# Point mutations in a nanobody against a Desulfosarcina head decoration protein

Target, the head decoration protein from Desulfosarcina: MEVQDTEVVSQLIAGETHEMKPVTIASGAGELARGTVLGLVTASNQYNQHNPAGSDGTETARAILVGDVDATSEDVSALAYVLGKFRTSDLIWPGGITDTQKEAALLDLQDRGILVDTDWS

Starting nanobody (VHH), numbered sequentially along the chain: EVQLVESGGGLVQPGGSLRLSCAASGRTSSLMIMAWFRQAPGQEREFVAGIGKLSGRTLYADSVRGRFTNSRDNSKNTLYLQMNSLRAEDTAVYYCAAVLGGVLLSDLTEDVIHYWGQGTLVTVSS

The predicted pose of the binder on its target:
């Protein structure tokens, strides 16, 4: 359950708090590195790499992959960050993503409580 | 940032062998796929071989299968291409390429590549 349809009480969590949840990475996602920006395939509730040009739900950035996974041939259970602070340079974006697409993804992540910052200290 | 530096190119006779290397430096822990592409004079750049970091699985273009061997040393962040039984049509600039993930080897195209090397020239001629 996400907090997006209620008053969000903890979106400004004190300190350097990160929250993780178990997710399923969809078969066919290939090899994904820690830090990969993920979207949700709405038909299956499985995660795949964020695809800004997609239409299956992955065009909305939703989570950050915690560790490397190989989801080439089958679904893989993994952990994803769903809340926390990150630096833009620590995230893995799909090849060919434009600055405009990246900014949209950052707003989507921010709306969920995943803060990404390039200008802090 | 990641830098890719190819080496090992040169002049070789038909039927000969060369081994290319590609050293990756910088932020290399997230390079999930490394690959070789090549470009002959007047031609578009074409896929030669790719290898996955986690699986070690390799994929080859039909034109080089059985003659070229792609391998990767993850501890040295180095990609190798052993080229045997070289032919004149193998003459090209060979480029190292890297992808941060999220792409199947069968779907590698230039537009999904995150990093390119500068290339190394291979000339096969008598």
């Amino acid at each position: 359950m996400e907090v997006q349809d209620t008053e969000v009480v903890s979106q400004l969590i004190a300190g350097e708090t990160h929250e993780m949840k178990p997710v399923t990475i969809a078969s066919g996602a290939g090899e994904l590195a820690r830090g990969t920006v993920l979207g949700l395939v709405t038909a299956s509730n499985q995660y795949n790499q964020h695809n800004p040009a997609g239409s299956d739900g992955t065009e909305t950035a939703r989570a950050i992959l915690v560790g490397d996974v190989d989801a080439t041939s089958e679904d893989v259970s993994a952990l994803a960050y769903v809340l926390g602070k990150f630096r833009t340079s620590d995230l893995i974006w799909p090849g060919g993503i434009t600055d405009t697409q990246k900014e949209a993804a950052l707003l989507d992540l921010q709306d969920r409580g995943i803060l990404v910052d390039t200008d802090w200290s | 940032e990641v830098q890719l530096v190819e080496s090992g190119g040169g002049l070789v006779q038909p039927g000969g062998s060369l081994r290319l290397s590609c050293a990756a430096s910088g932020r290399t822990s997230s390079l999930m796929i490394m690959a070789w592409f090549r470009q002959a004079p007047g031609q578009e750049r074409e896929f030669v071989a790719g290898i996955g970091k986690l699986s070690g699985r390799t994929l080859y273009a039909d034109s080089v299968r059985g003659r070229f061997t792609n391998s990767r040393d993850n501890s040295k962040n180095t990609l190798y291409l052993q080229m045997n039984s070289l032919r004149a049509e193998d003459t090209a600039v060979y480029y190292c390429a890297a992808v941060l993930g999220g792409v199947l080897l069968s779907d590698l195209t230039e537009d999904v590549i995150h990093y390119w090397g500068q290339g190394t020239l291979v000339t096969v001629s008598s």

All structures and effects on binding described here are computed predictions, not measurements.

## L54N

With L54N introduced, the predicted affinity of the binder for the target falls sharply. In the starting design, which serves as the parent, L54 in CDR2 lies against target E31, D68, V69 and D70, and its backbone hydrogen bonds to E31. The candidate yields no reliable bound arrangement. Although these neighbours are mostly acidic, the site probably needs a nonpolar side chain to cover V69 and the carbon portions of the others. The mutation is not kept.

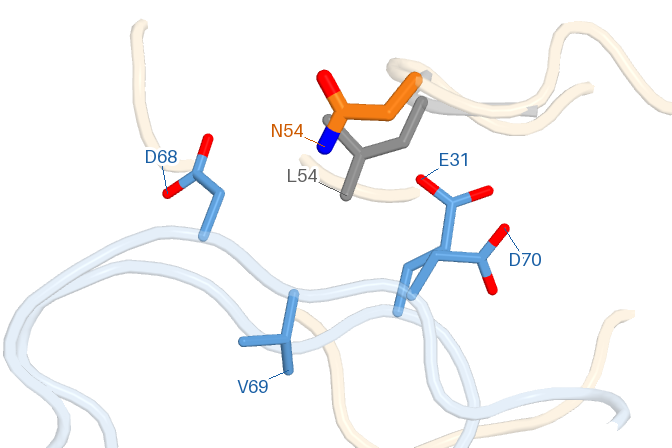
L54N beside target E31, D68, V69 and D70, with the old side chain in gray, the new one in orange and target residues in blue. The close-ups each come from a single predicted structure, whose polar contacts are dashed; the text follows the consensus of the predictions, so the two can differ.

## L108I

The L108I variant shows essentially unchanged predicted binding. Neither leucine nor isoleucine at this CDR3 position makes a lasting contact with the target, which may be why the exchange is tolerated. A salt bridge appears elsewhere, between binder K53 and target D68, but brings no clear benefit, and the parent is retained.

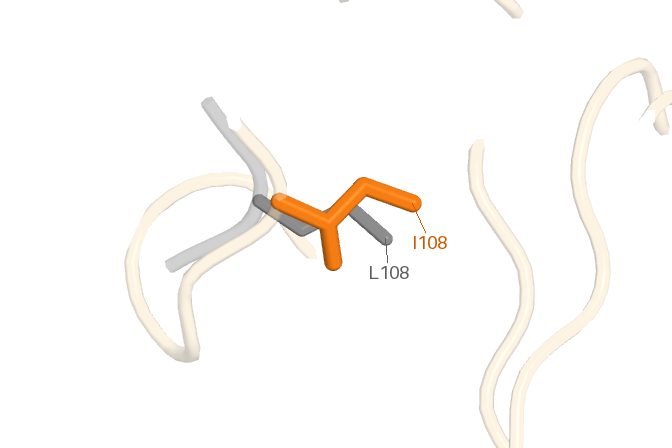
Close-up of L108I, with no target residue near enough to be drawn.

## S55R

The S55R variant of the binder is predicted to lose affinity. S55 in CDR2 hydrogen bonds to target E31 through both its backbone and its hydroxyl. Arginine gives up these bonds for a salt bridge with target D70, while binder R27 loses its contacts with target D90. The new charge pair apparently does not make up for a short polar side chain holding E31 at close range. Serine stays.

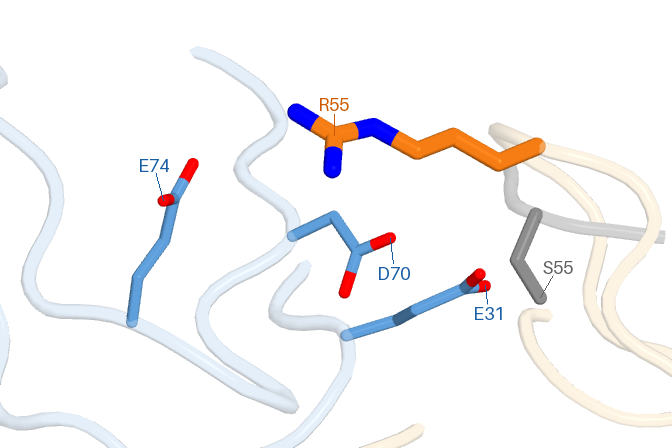
S55R with target E31, D70 and E74.

## L54G

Introducing L54G produces a steep decline in predicted binding. Glycine removes the side chain that rests on target E31 and D68 to D70, and the binder can no longer be placed with confidence. Since glycine could in principle still make the backbone bond to E31, this result and L54N both suggest that leucine's nonpolar bulk matters. The parent is unchanged.

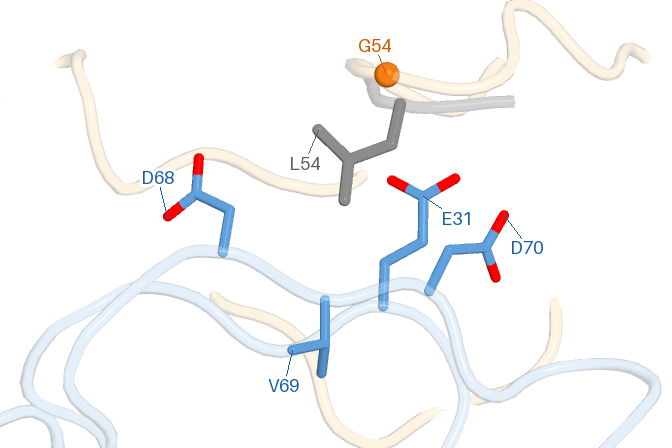
L54G with target E31, D68, V69 and D70.

## G52T

The binder is changed by G52T, and what follows is an enhancement of predicted binding. G52 in CDR2 only grazes target E31, whereas threonine sits against it and adds a hydrogen bond. Its hydroxyl joins the donors that binder residues 53 to 55 already direct at this glutamate, which plausibly outweighs the loss of contacts between binder R27 and target D90. This candidate becomes the parent.

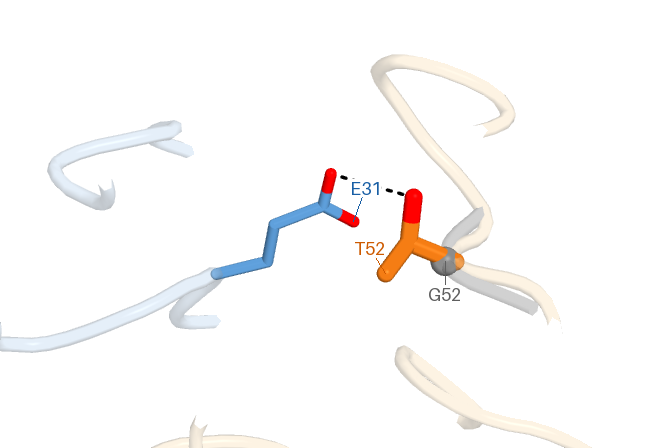
G52T next to target E31.

## T52K

With T52K introduced, the modelled affinity drops far below that of the new parent. The hydroxyl that bonds to target E31 is gone, and no dependable complex is predicted. Lysine complements glutamate in charge, but it is probably too long for a space that threonine fills well. T52 is retained.

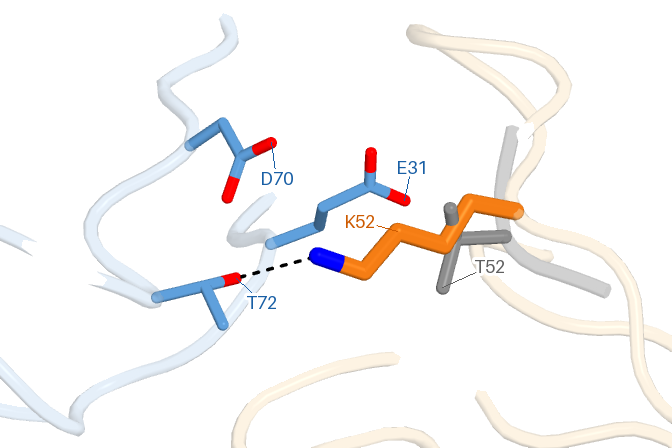
T52K with target E31, D70 and T72.

## L100W

The L100W variant shows about the same computed binding as the parent. Leucine at this CDR3 position leans on target I92, and tryptophan does likewise, so the larger ring finds no additional partner. Binder R27 regains its hydrogen bond and packing with target D90, without a net gain. The mutation is not carried forward.

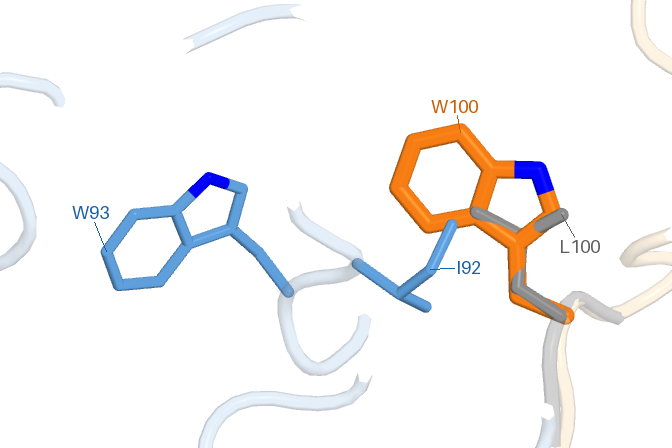
L100W with target I92 and W93.

## H114V

The H114V variant of the binder suffers a large loss of predicted affinity. H114 in CDR3 hydrogen bonds to the backbone of target W93 and G95 and lies against G95. With valine there, no trustworthy binding mode emerges. Exposed backbone offers polar groups that a short, purely hydrocarbon side chain cannot satisfy, which probably accounts for the loss. The parent keeps H114.

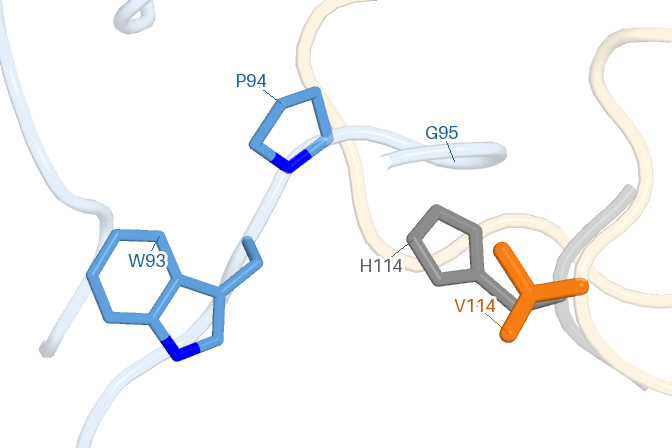
The H114V variant laid onto the parent's pose, with target W93, P94 and G95.

## M32V

Introducing M32V brings a large decline in modelled binding. M32 in CDR1 spans target E31, L32 and A33. Valine still meets E31 and A33 but no longer reaches target L32, and a contact gained between binder S30 and target I92 does not compensate. The length and flexibility of methionine seem necessary to cover this stretch, and the mutation is discarded.

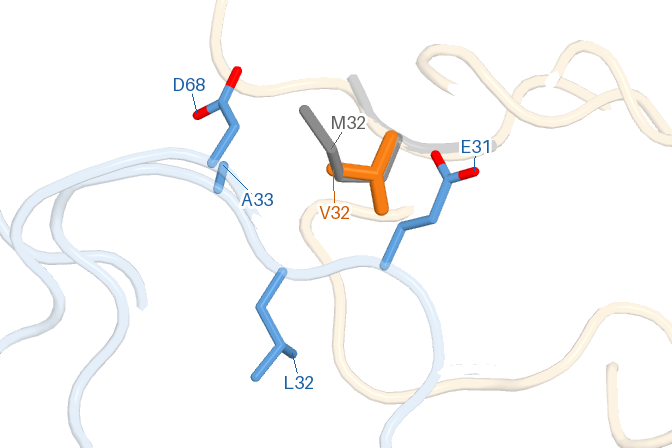
M32V with target E31, L32, A33 and D68.

## L100E

The binder is changed by L100E, and predicted binding improves. Glutamate rests against target I92, as leucine and tryptophan do, so the local contact does not explain the gain. The differences lie elsewhere: binder S30 also meets I92, and binder R57 in CDR2 forms a salt bridge with target E31. The benefit may therefore be indirect, through a small shift in how the binder sits. This candidate, carrying G52T+L100E, becomes the parent.

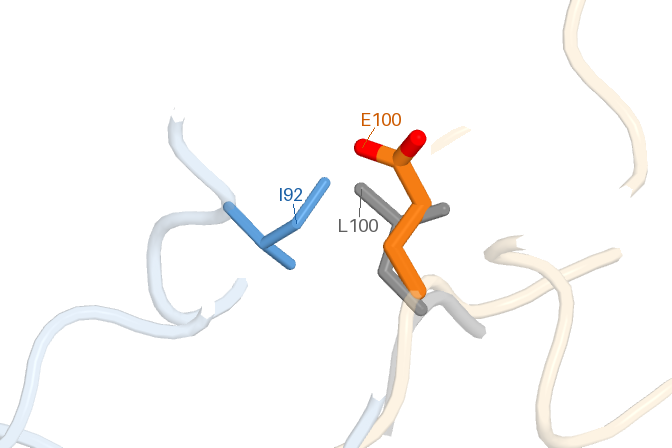
L100E next to target I92.

## G102S

With G102S introduced, the expected affinity falls steeply. G102 in CDR3 makes a backbone-to-backbone hydrogen bond with target E31, and its backbone also bonds to target Q49. Serine keeps the Q49 bond, adds one to the backbone of target A29 and touches target L32, but the E31 bond is lost. Even a small side chain appears to disrupt the close pairing of the two main chains. Glycine is kept.

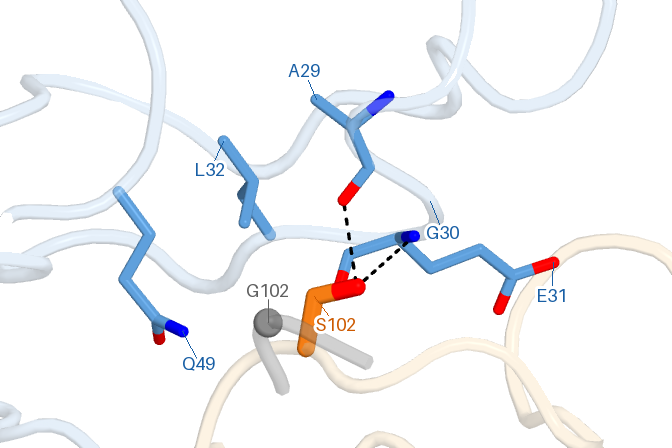
G102S with target A29, G30, E31, L32 and Q49.

## V112Y

The V112Y variant shows no appreciable change in predicted binding. V112 in CDR3 makes only glancing contact with target G95, and the much larger tyrosine does no more. The position seems to lie at the rim of the interface, where added bulk has little to engage. The parent stands.

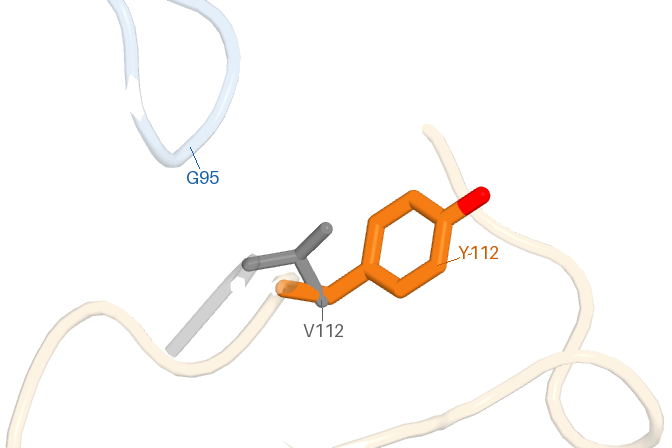
V112Y next to target G95.

## R27K

The R27K variant of the binder roughly keeps its predicted affinity. R27 in CDR1 hydrogen bonds to the backbone of target S89, which lysine merely brushes. The salt bridges from binder R57 to target E31 and D70 also disappear. That these losses cost so little suggests they are secondary contacts, and cautions against crediting R57 alone for the gain with L100E. The mutation is not adopted.

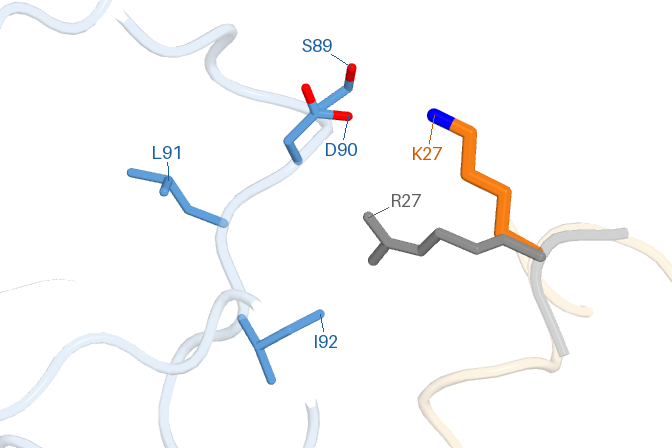
R27K with target S89, D90, L91 and I92.

## T52G

Introducing T52G, which restores the starting residue, gives a large decline in computed binding. Glycine loses threonine's hydrogen bond and close fit with target E31, and binder R57 loses both its salt bridge to E31 and its contact with target T72. The reversal supports the view that threonine remains important once E100 is present, perhaps also by helping to position the rest of CDR2. T52 stays in the parent.

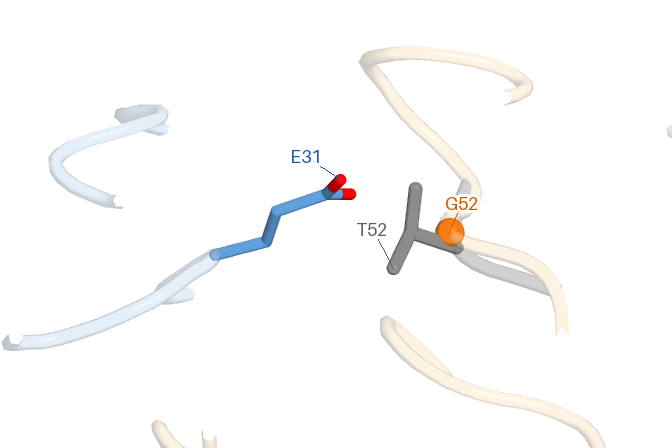
T52G next to target E31.

## G102R

The binder is changed by G102R, and the result is a severe impairment of predicted binding. Where glycine bonds through its backbone to target E31 and Q49, arginine leaves no credible bound structure. As with serine, the likely cause is a lack of room for a side chain, which a positive charge near E31 does not overcome. The parent is retained.

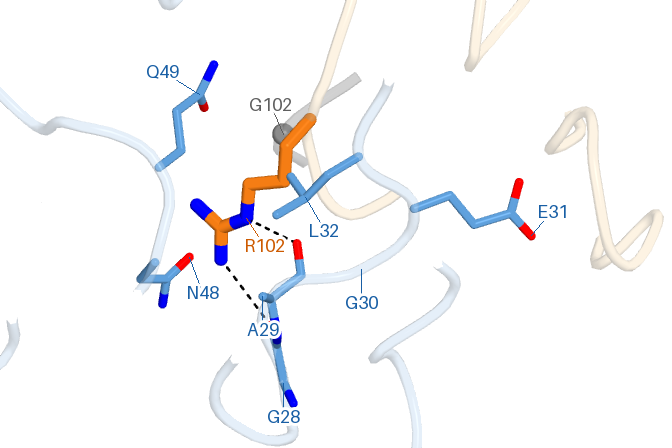
G102R with target G28 to L32, N48 and Q49.

## S30V

With S30V introduced, the predicted affinity falls. Serine and valine at this CDR1 position both lie against target I92, so the contacts do not explain the decline. A more hydrophobic partner for isoleucine brings no advantage here, and serine is kept.

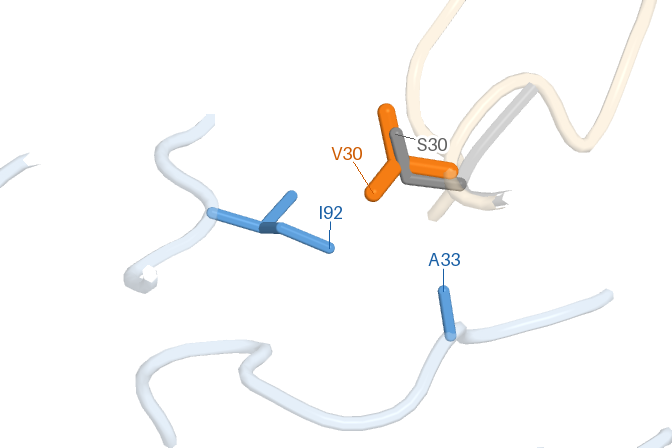
S30V with target A33 and I92.

## G52T+L100E and what the target favors

The best design overall carries G52T+L100E. Its predicted binding is far better than that of the starting nanobody, and its interface is modelled with confidence.

Final sequence: EVQLVESGGGLVQPGGSLRLSCAASGRTSSLMIMAWFRQAPGQEREFVAGITKLSGRTLYADSVRGRFTNSRDNSKNTLYLQMNSLRAEDTAVYYCAAVEGGVLLSDLTEDVIHYWGQGTLVTVSS

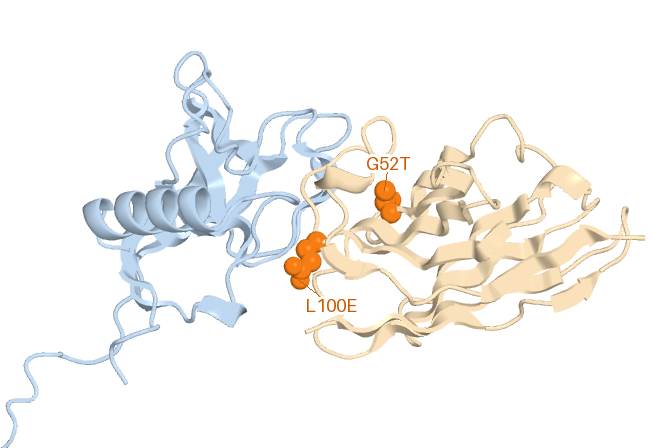
The whole final complex, with the target in pale blue, the binder in pale orange and the side chains that differ from the start as orange spheres.

The predictions favor a binder built around target E31. In CDR2, they prefer short hydroxyl-bearing side chains at binder positions 52 and 55, which join the backbone of residues 53 to 55 in hydrogen bonding to this glutamate. They also favor nonpolar bulk at binder position 54, where leucine covers target D68 to D70, and a long, flexible side chain at binder position 32, where methionine reaches target L32. Glycine is preferred at binder position 102, where the main chain pairs with that of E31.

Along target I92 to G95, the predictions favor a side chain at binder position 114 that can bond to exposed backbone, as histidine does. Serine is preferred to valine at binder position 30, and glutamate to leucine or tryptophan at 100, for reasons the direct contacts leave open. Binder positions 27, 108 and 112 each tolerate the one mutation tried, without benefit.

The changes to avoid, on these predictions, are trimming binder M32 or L54, making position 54 polar or position 114 purely nonpolar, and adding a side chain at 102. Although the target surface is acidic, the long basic residues tried at binder positions 52, 55 and 102 all lower predicted binding, so close fit and well-placed hydrogen bonds appear to count for more than added opposite charge.